Interviewer: The target is a GntR family transcriptional regulator from Bacillus. Its site is mostly helical, and the binder is a nanobody.

The target sequence is: MKIDFTSNIPIYIQIKECIKKEIASGHLKPGDKIPSVRELGCELQVNSNTIQYAFKELEREGIVVVSKGRGRYVANNDLEIKKLRKNMKKELVYSFINGMENLGFTNKEIIFVTLSFLKNKE

The starting nanobody is: QLQLVESGGGLVQPGGSLRLSCEASGFLVSINTMYWYRQAPGKQRELVAFIEDDGDTDYADSVKGRFTISRDNAKNTVYLQMNSLRPEDTAIYYCVTLILSSEDFTDYWGKGTPVTVSS

Structure prediction before any mutation:
Amino acid sequence: MKIDFTSNIPIYIQIKECIKKEIASGHLKPGDKIPSVRELGCELQVNSNTIQYAFKELEREGIVVVSKGRGRYVANNDLEIKKLRKNMKKELVYSFINGMENLGFTNKEIIFVTLSFLKNKE
Amino acid sequence: QLQLVESGGGLVQPGGSLRLSCEASGFLVSINTMYWYRQAPGKQRELVAFIEDDGDTDYADSVKGRFTISRDNAKNTVYLQMNSLRPEDTAIYYCVTLILSSEDFTDYWGKGTPVTVSS
């Protein structure tokens, strides 16, 4: 797991969002074991308390579950995972459209620029 | 201004049926994804069903084939038809939606309606 941290967003939020992306993309599957607080702390060079806080938030959201004595796992609730993917898609689209509109772009311009970029990506 | 009001809960025997209603105010159910969650005493909240703005539905495995989510756009209301009820369906049932804003992508929750399935 690799995160390019930014300075204007709390680190625990960035960790939480990275884990959500890994789950939504399928890199972490339902029932998969999440790296321990210690393992992730070493890998990311982040304080264990920050990682514990991010995990606790994911547990509260029902995306991660604790198995007593075995660690943390991706929830085995396919419906919650489907909801996570749909909501992350909606947030991205909303933020993109809202950002373009705040810069004064019309709907036609947003569509044209988006299609042009997609054609160039291959 | 935004409100979600659940109703239709109650006491029912195993094998029975209930129909829950969620009346929305301040937004249209026809253009939002609507969810039903439940929470049994001492347990985590569980997503049981949702209906998308385009009418697509999905269900948790534990309720698939027994529960049906639907909506009436004219009444701005979402329903959960619960058939073949079991004691493990006992919970408080919540109507939920996601409200998008520039700063706040949080779920909006109703107050809940209790359902008890016991003999």

What does the site offer?

Designer: Mainly a helix carrying the target's K82, K83, K86 and K90, along with L79, E80, N87, E91 and Y94. Numbering is sequential along each chain, without an antibody scheme. All structures and binding effects here are computed predictions, not experimental measurements.

Interviewer: The starting nanobody is our template, meaning the best design so far. What happens with Y to W at position 35 and E to N at position 52?

Designer: Predicted affinity falls. In CDR1, Y35 rests against the target's K83 and hydrogen-bonds to N87, while E52 in CDR2 forms a salt bridge with the target's K86. This design has no reliable pose, so added bulk and lost charge are only possible causes.

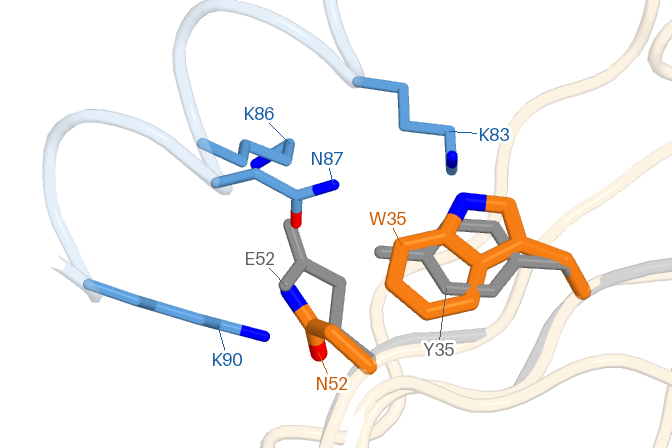
Y to W at position 35 and E to N at position 52, overlaid on the template's pose, with old side chains gray, new ones orange, and target K83, K86, N87 and K90 blue. The close-ups each come from a single predicted structure, whose polar contacts are dashed; a bond that most other predictions lack is treated as absent in the text.

Interviewer: How about L to I at position 98 with F to Y at position 105, both in CDR3?

Designer: Predicted binding is reduced. The template's L98 touches target N87, and its F105 lies against target E91 and Y94. Altered branching or the added hydroxyl might disturb that fit, but the new contacts are uncertain.

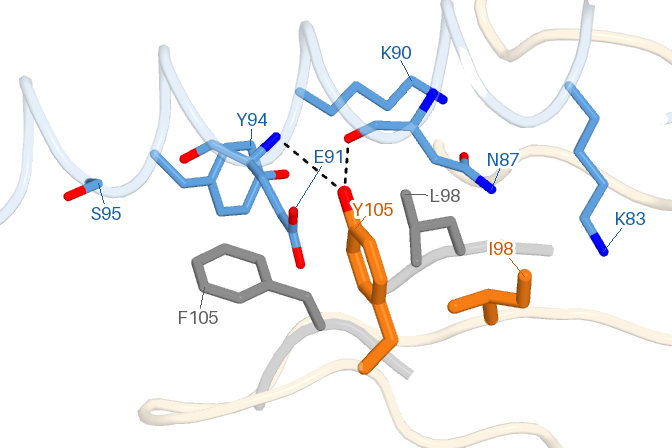
L to I at position 98 and F to Y at position 105, near target N87, E91 and Y94.

Interviewer: And L to N at position 100 with F to W at position 105?

Designer: That lowers predicted affinity. L100, also in CDR3, packs against target K90 and Y94. Asparagine is less hydrophobic than leucine and tryptophan bulkier than phenylalanine. Either could matter, and no dependable pose emerges.

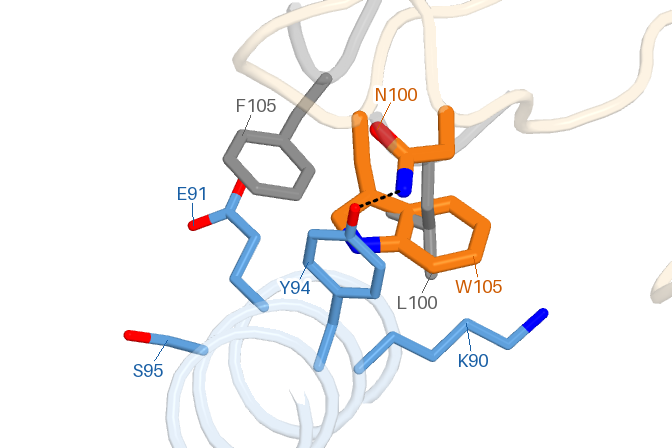
L to N at position 100 and F to W at position 105, near target K90, E91 and Y94.

Interviewer: What does F to I at position 105 do alone?

Designer: Predicted affinity drops. The isoleucine cannot be placed reliably, but this single mutation suggests that a flat ring suits the target's E91 and Y94 better than a branched chain.

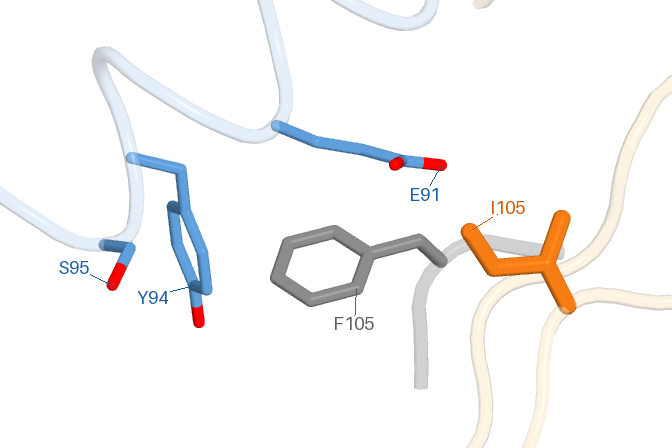
F to I at position 105, near target E91, Y94 and S95.

Interviewer: Take E to W at position 52 with S to Y at position 101.

Designer: Binding is predicted to weaken. The salt bridge to target K86 becomes impossible, and a large ring replaces a CDR3 serine that only grazes target Y94. Where either ring would settle is unclear.

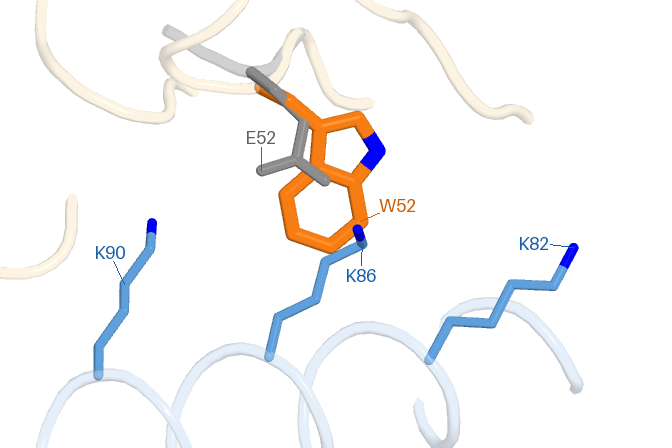
E to W at position 52, overlaid on the template's pose, near target K82, K86 and K90.

Interviewer: What about D to L at position 107?

Designer: It reduces predicted binding. D107 in CDR3 pairs with the target's K83, and leucine has no charge to offer. Losing that salt bridge is the likely cause, although the new pose is unresolved.

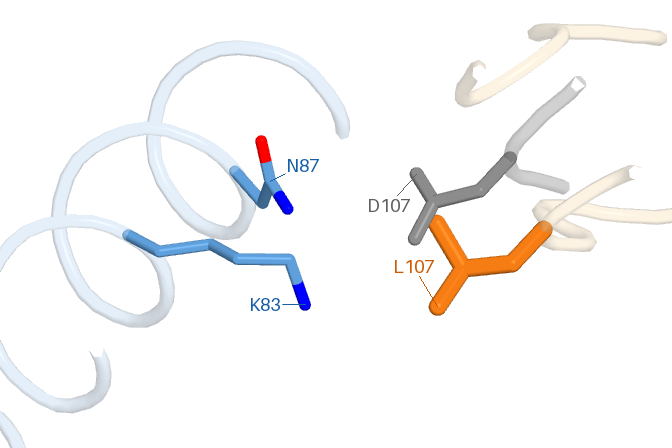
D to L at position 107, near target K83 and N87.

Interviewer: Suppose we combine Y to Q at position 35 with F to E at position 50.

Designer: Predicted affinity falls. F50 in CDR2 lies against target L79 and K86, and Y35 against target K83. With no trustworthy pose, I can only infer that these polar replacements fail to make up for the aromatic packing.

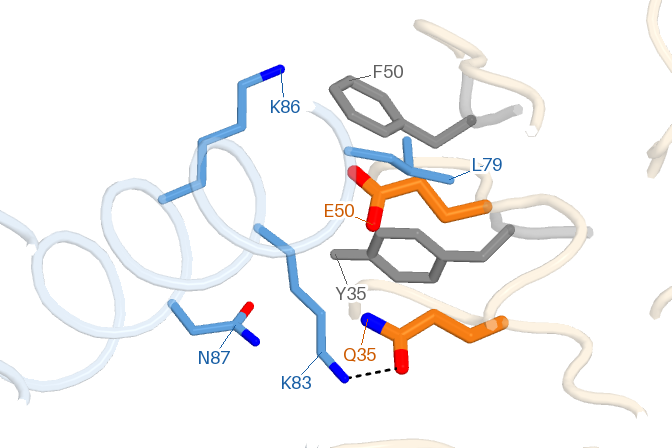
Y to Q at position 35 and F to E at position 50, near target L79, K83, K86 and N87.

Interviewer: And Y to Q at position 35 with F to Y at position 105?

Designer: Predicted binding is reduced here too. The ring against target K83 goes, and the ring against target E91 and Y94 gains a hydroxyl. The resulting arrangement is uncertain, and neither mutation can be blamed alone.

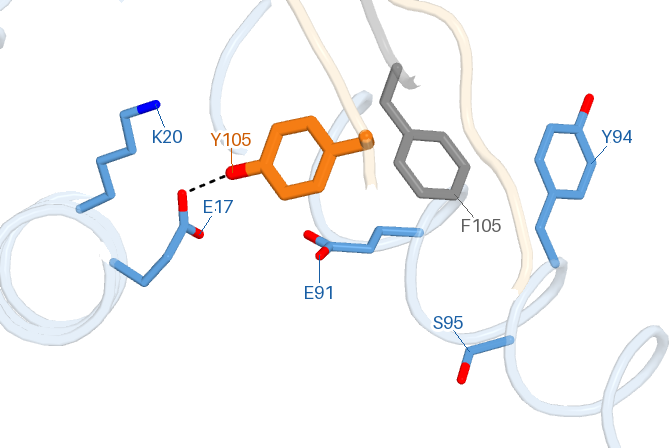
F to Y at position 105, with target residues including E91, Y94 and S95.

Interviewer: What of T to R at position 33 with Y to Q at position 35?

Designer: The pair lowers predicted affinity. T33 in CDR1 hydrogen-bonds to target K90, so arginine might meet repulsion there. But no clear pose supports that, and losing Y35 could equally explain it.

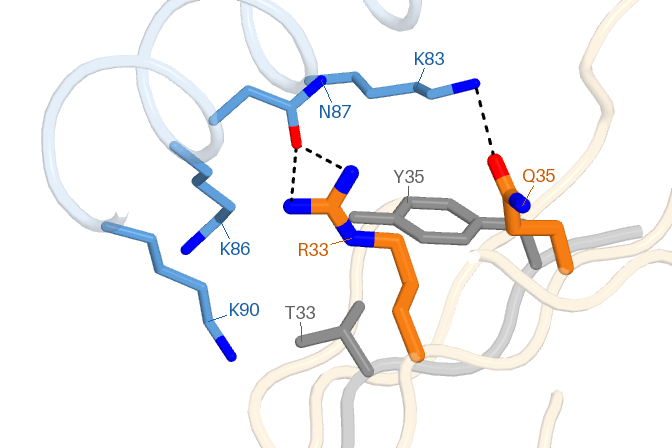
T to R at position 33 and Y to Q at position 35, near target K83, K86, N87 and K90.

Interviewer: How does L to M at position 98 fare?

Designer: Predicted binding is essentially unchanged. Methionine rests against target N87 as leucine does, one hydrophobic side chain standing in for another. The starting design remains the template.

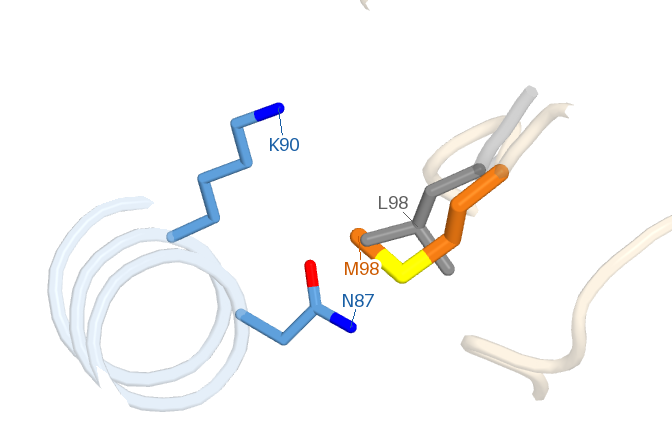
L to M at position 98, near target N87 and K90.

Interviewer: And L to N at position 98?

Designer: Predicted affinity rises sharply. N98 keeps the contact with target N87 and adds hydrogen bonding to K90, partly through backbone, so a polar group seems to suit this spot. Elsewhere, the binder's L47 gains a backbone hydrogen bond to target N77, and its F105 reaches target K90. The binder's T33 and Y35 lose their hydrogen bonds to the target. This design becomes the template.

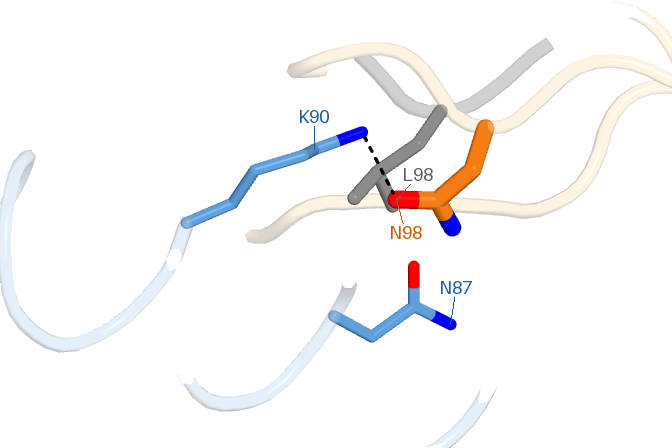
L to N at position 98, near target N87 and K90.

Interviewer: On that template, what follows from E to D at position 52 and D to L at position 107?

Designer: A large fall in predicted affinity. The shorter acid may reach target K86 less easily, and leucine cannot form the salt bridge to target K83. That fits the earlier result at position 107, though the pose is too uncertain to confirm either idea.

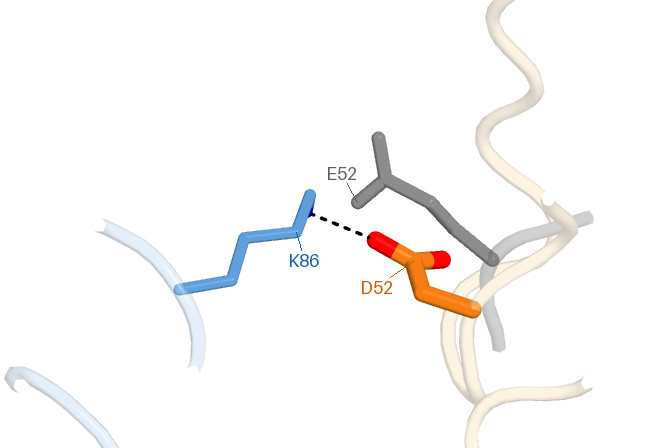
E to D at position 52, near target K86.

Interviewer: Consider L to Y at position 100 with F to V at position 105.

Designer: Predicted binding is greatly reduced. In the template, L100 touches target Y94, while F105 spans target K90, E91 and Y94. Enlarging one and shrinking the other may spoil that packing, but the new contacts cannot be assigned.

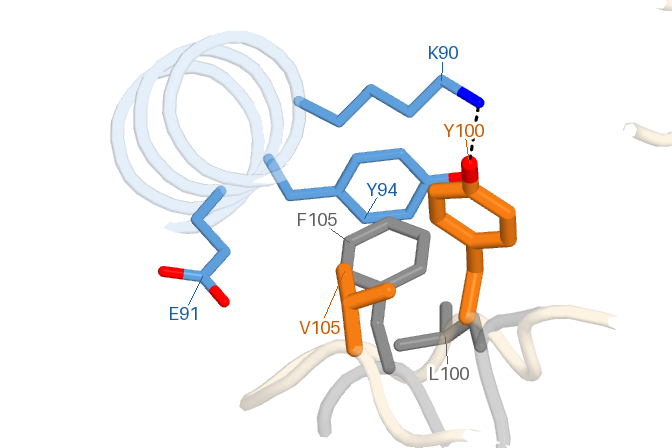
L to Y at position 100 and F to V at position 105, near target K90, E91 and Y94.

Interviewer: What about T to D at position 33 with Y to M at position 59?

Designer: Predicted binding is improved, and both mutations join N98 in the template. Where T33 has no stable contact, D33 packs against target K86 and forms salt bridges with K86 and K90. Position 59 in CDR2 only brushes target L79 with either side chain. The binder also gains a hydrogen bond from R45 to the target's R60 backbone, packing from F50 to target K83, and a salt bridge from E52 to target K82. The contacts point toward D33, but this design does not separate the mutations.

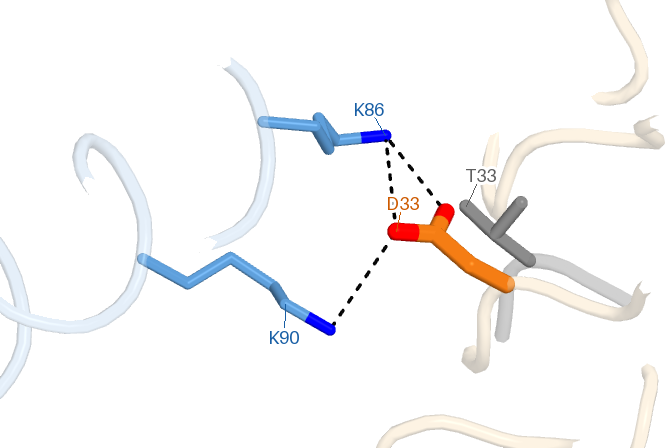
T to D at position 33, near target K86 and K90.

Interviewer: And F to Y at position 50 with E to Q at position 52?

Designer: Predicted affinity holds about level, so the template stays. Y50 keeps contact with target L79 and K82 but loses K83 and K86. Q52 simply rests against target K86, giving up the salt bridges to K82 and K86, and the binder's N98 stops packing against target N87. The contacts do not explain why these losses cost so little.

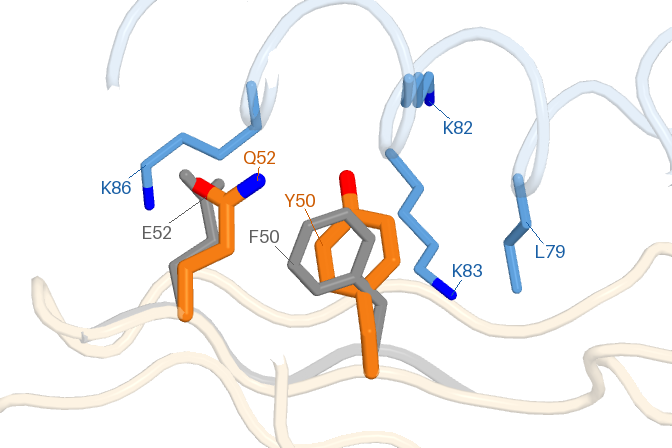
F to Y at position 50 and E to Q at position 52, near target L79, K82, K83 and K86.

Interviewer: What does D to N at position 33 do?

Designer: Predicted affinity falls steeply. N33 merely skims target N87 and K90, without aspartate's salt bridges. The recent gains at the binder's R45, F50 and E52 disappear too, although E52 now packs against target K86 and binder D53 pairs with target K90. Since asparagine is about the same size as aspartate, the charge appears to be what counts.

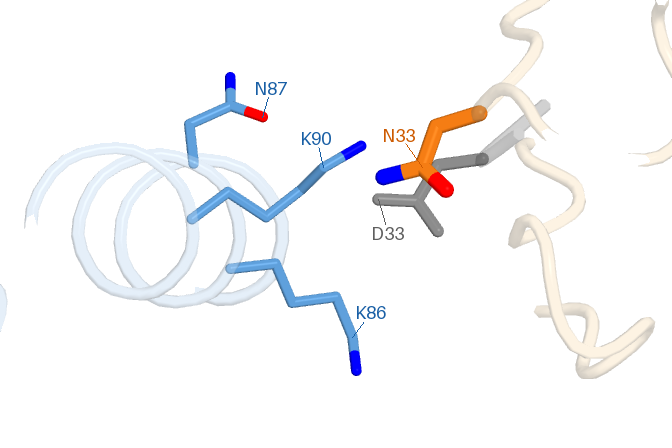
D to N at position 33, near target K86, N87 and K90.

Interviewer: Which design ranks highest overall?

Designer: The one with T to D at position 33, Y to M at position 59 and L to N at position 98. Its predicted binding is greatly improved over the start, with moderate confidence in the modelled interface.

Its sequence is: QLQLVESGGGLVQPGGSLRLSCEASGFLVSINDMYWYRQAPGKQRELVAFIEDDGDTDMADSVKGRFTISRDNAKNTVYLQMNSLRPEDTAIYYCVTNILSSEDFTDYWGKGTPVTVSS

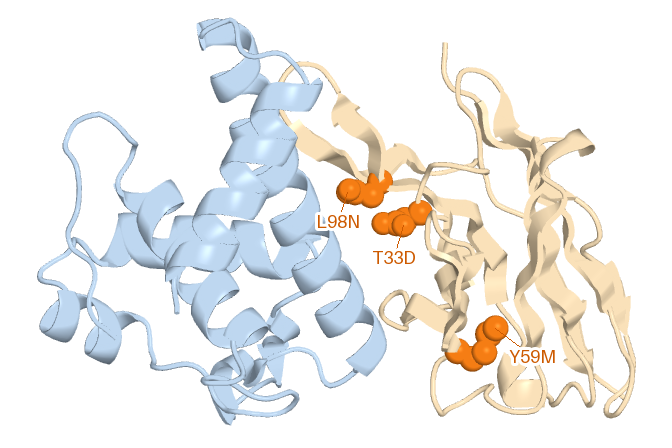
The whole final complex, with the target pale blue, the binder pale orange, and side chains that differ from the start as orange spheres.

Interviewer: So what does this target want from a binder?

Designer: The predictions favor well-placed partners for its lysines: aspartate at binder position 33 for target K86 and K90, asparagine at 98 for target K90, and aspartate at 107 for target K83. Around these, they favor keeping the binder's F105 against target E91 and Y94, and probably its Y35, L100 and an aromatic ring at 50, though those change only in pairs. In the modelled interface, framework Y37 and L47 meet target E80 and K83, and binder D58 pairs with target K82, but their importance is untested.

The predictions argue against neutralizing positions 33 or 107, leaving leucine or methionine at 98, or replacing the ring at 105 with a small branched side chain. The charge at 52 looks dispensable, at least alongside Y50, and M59 has no clear role of its own.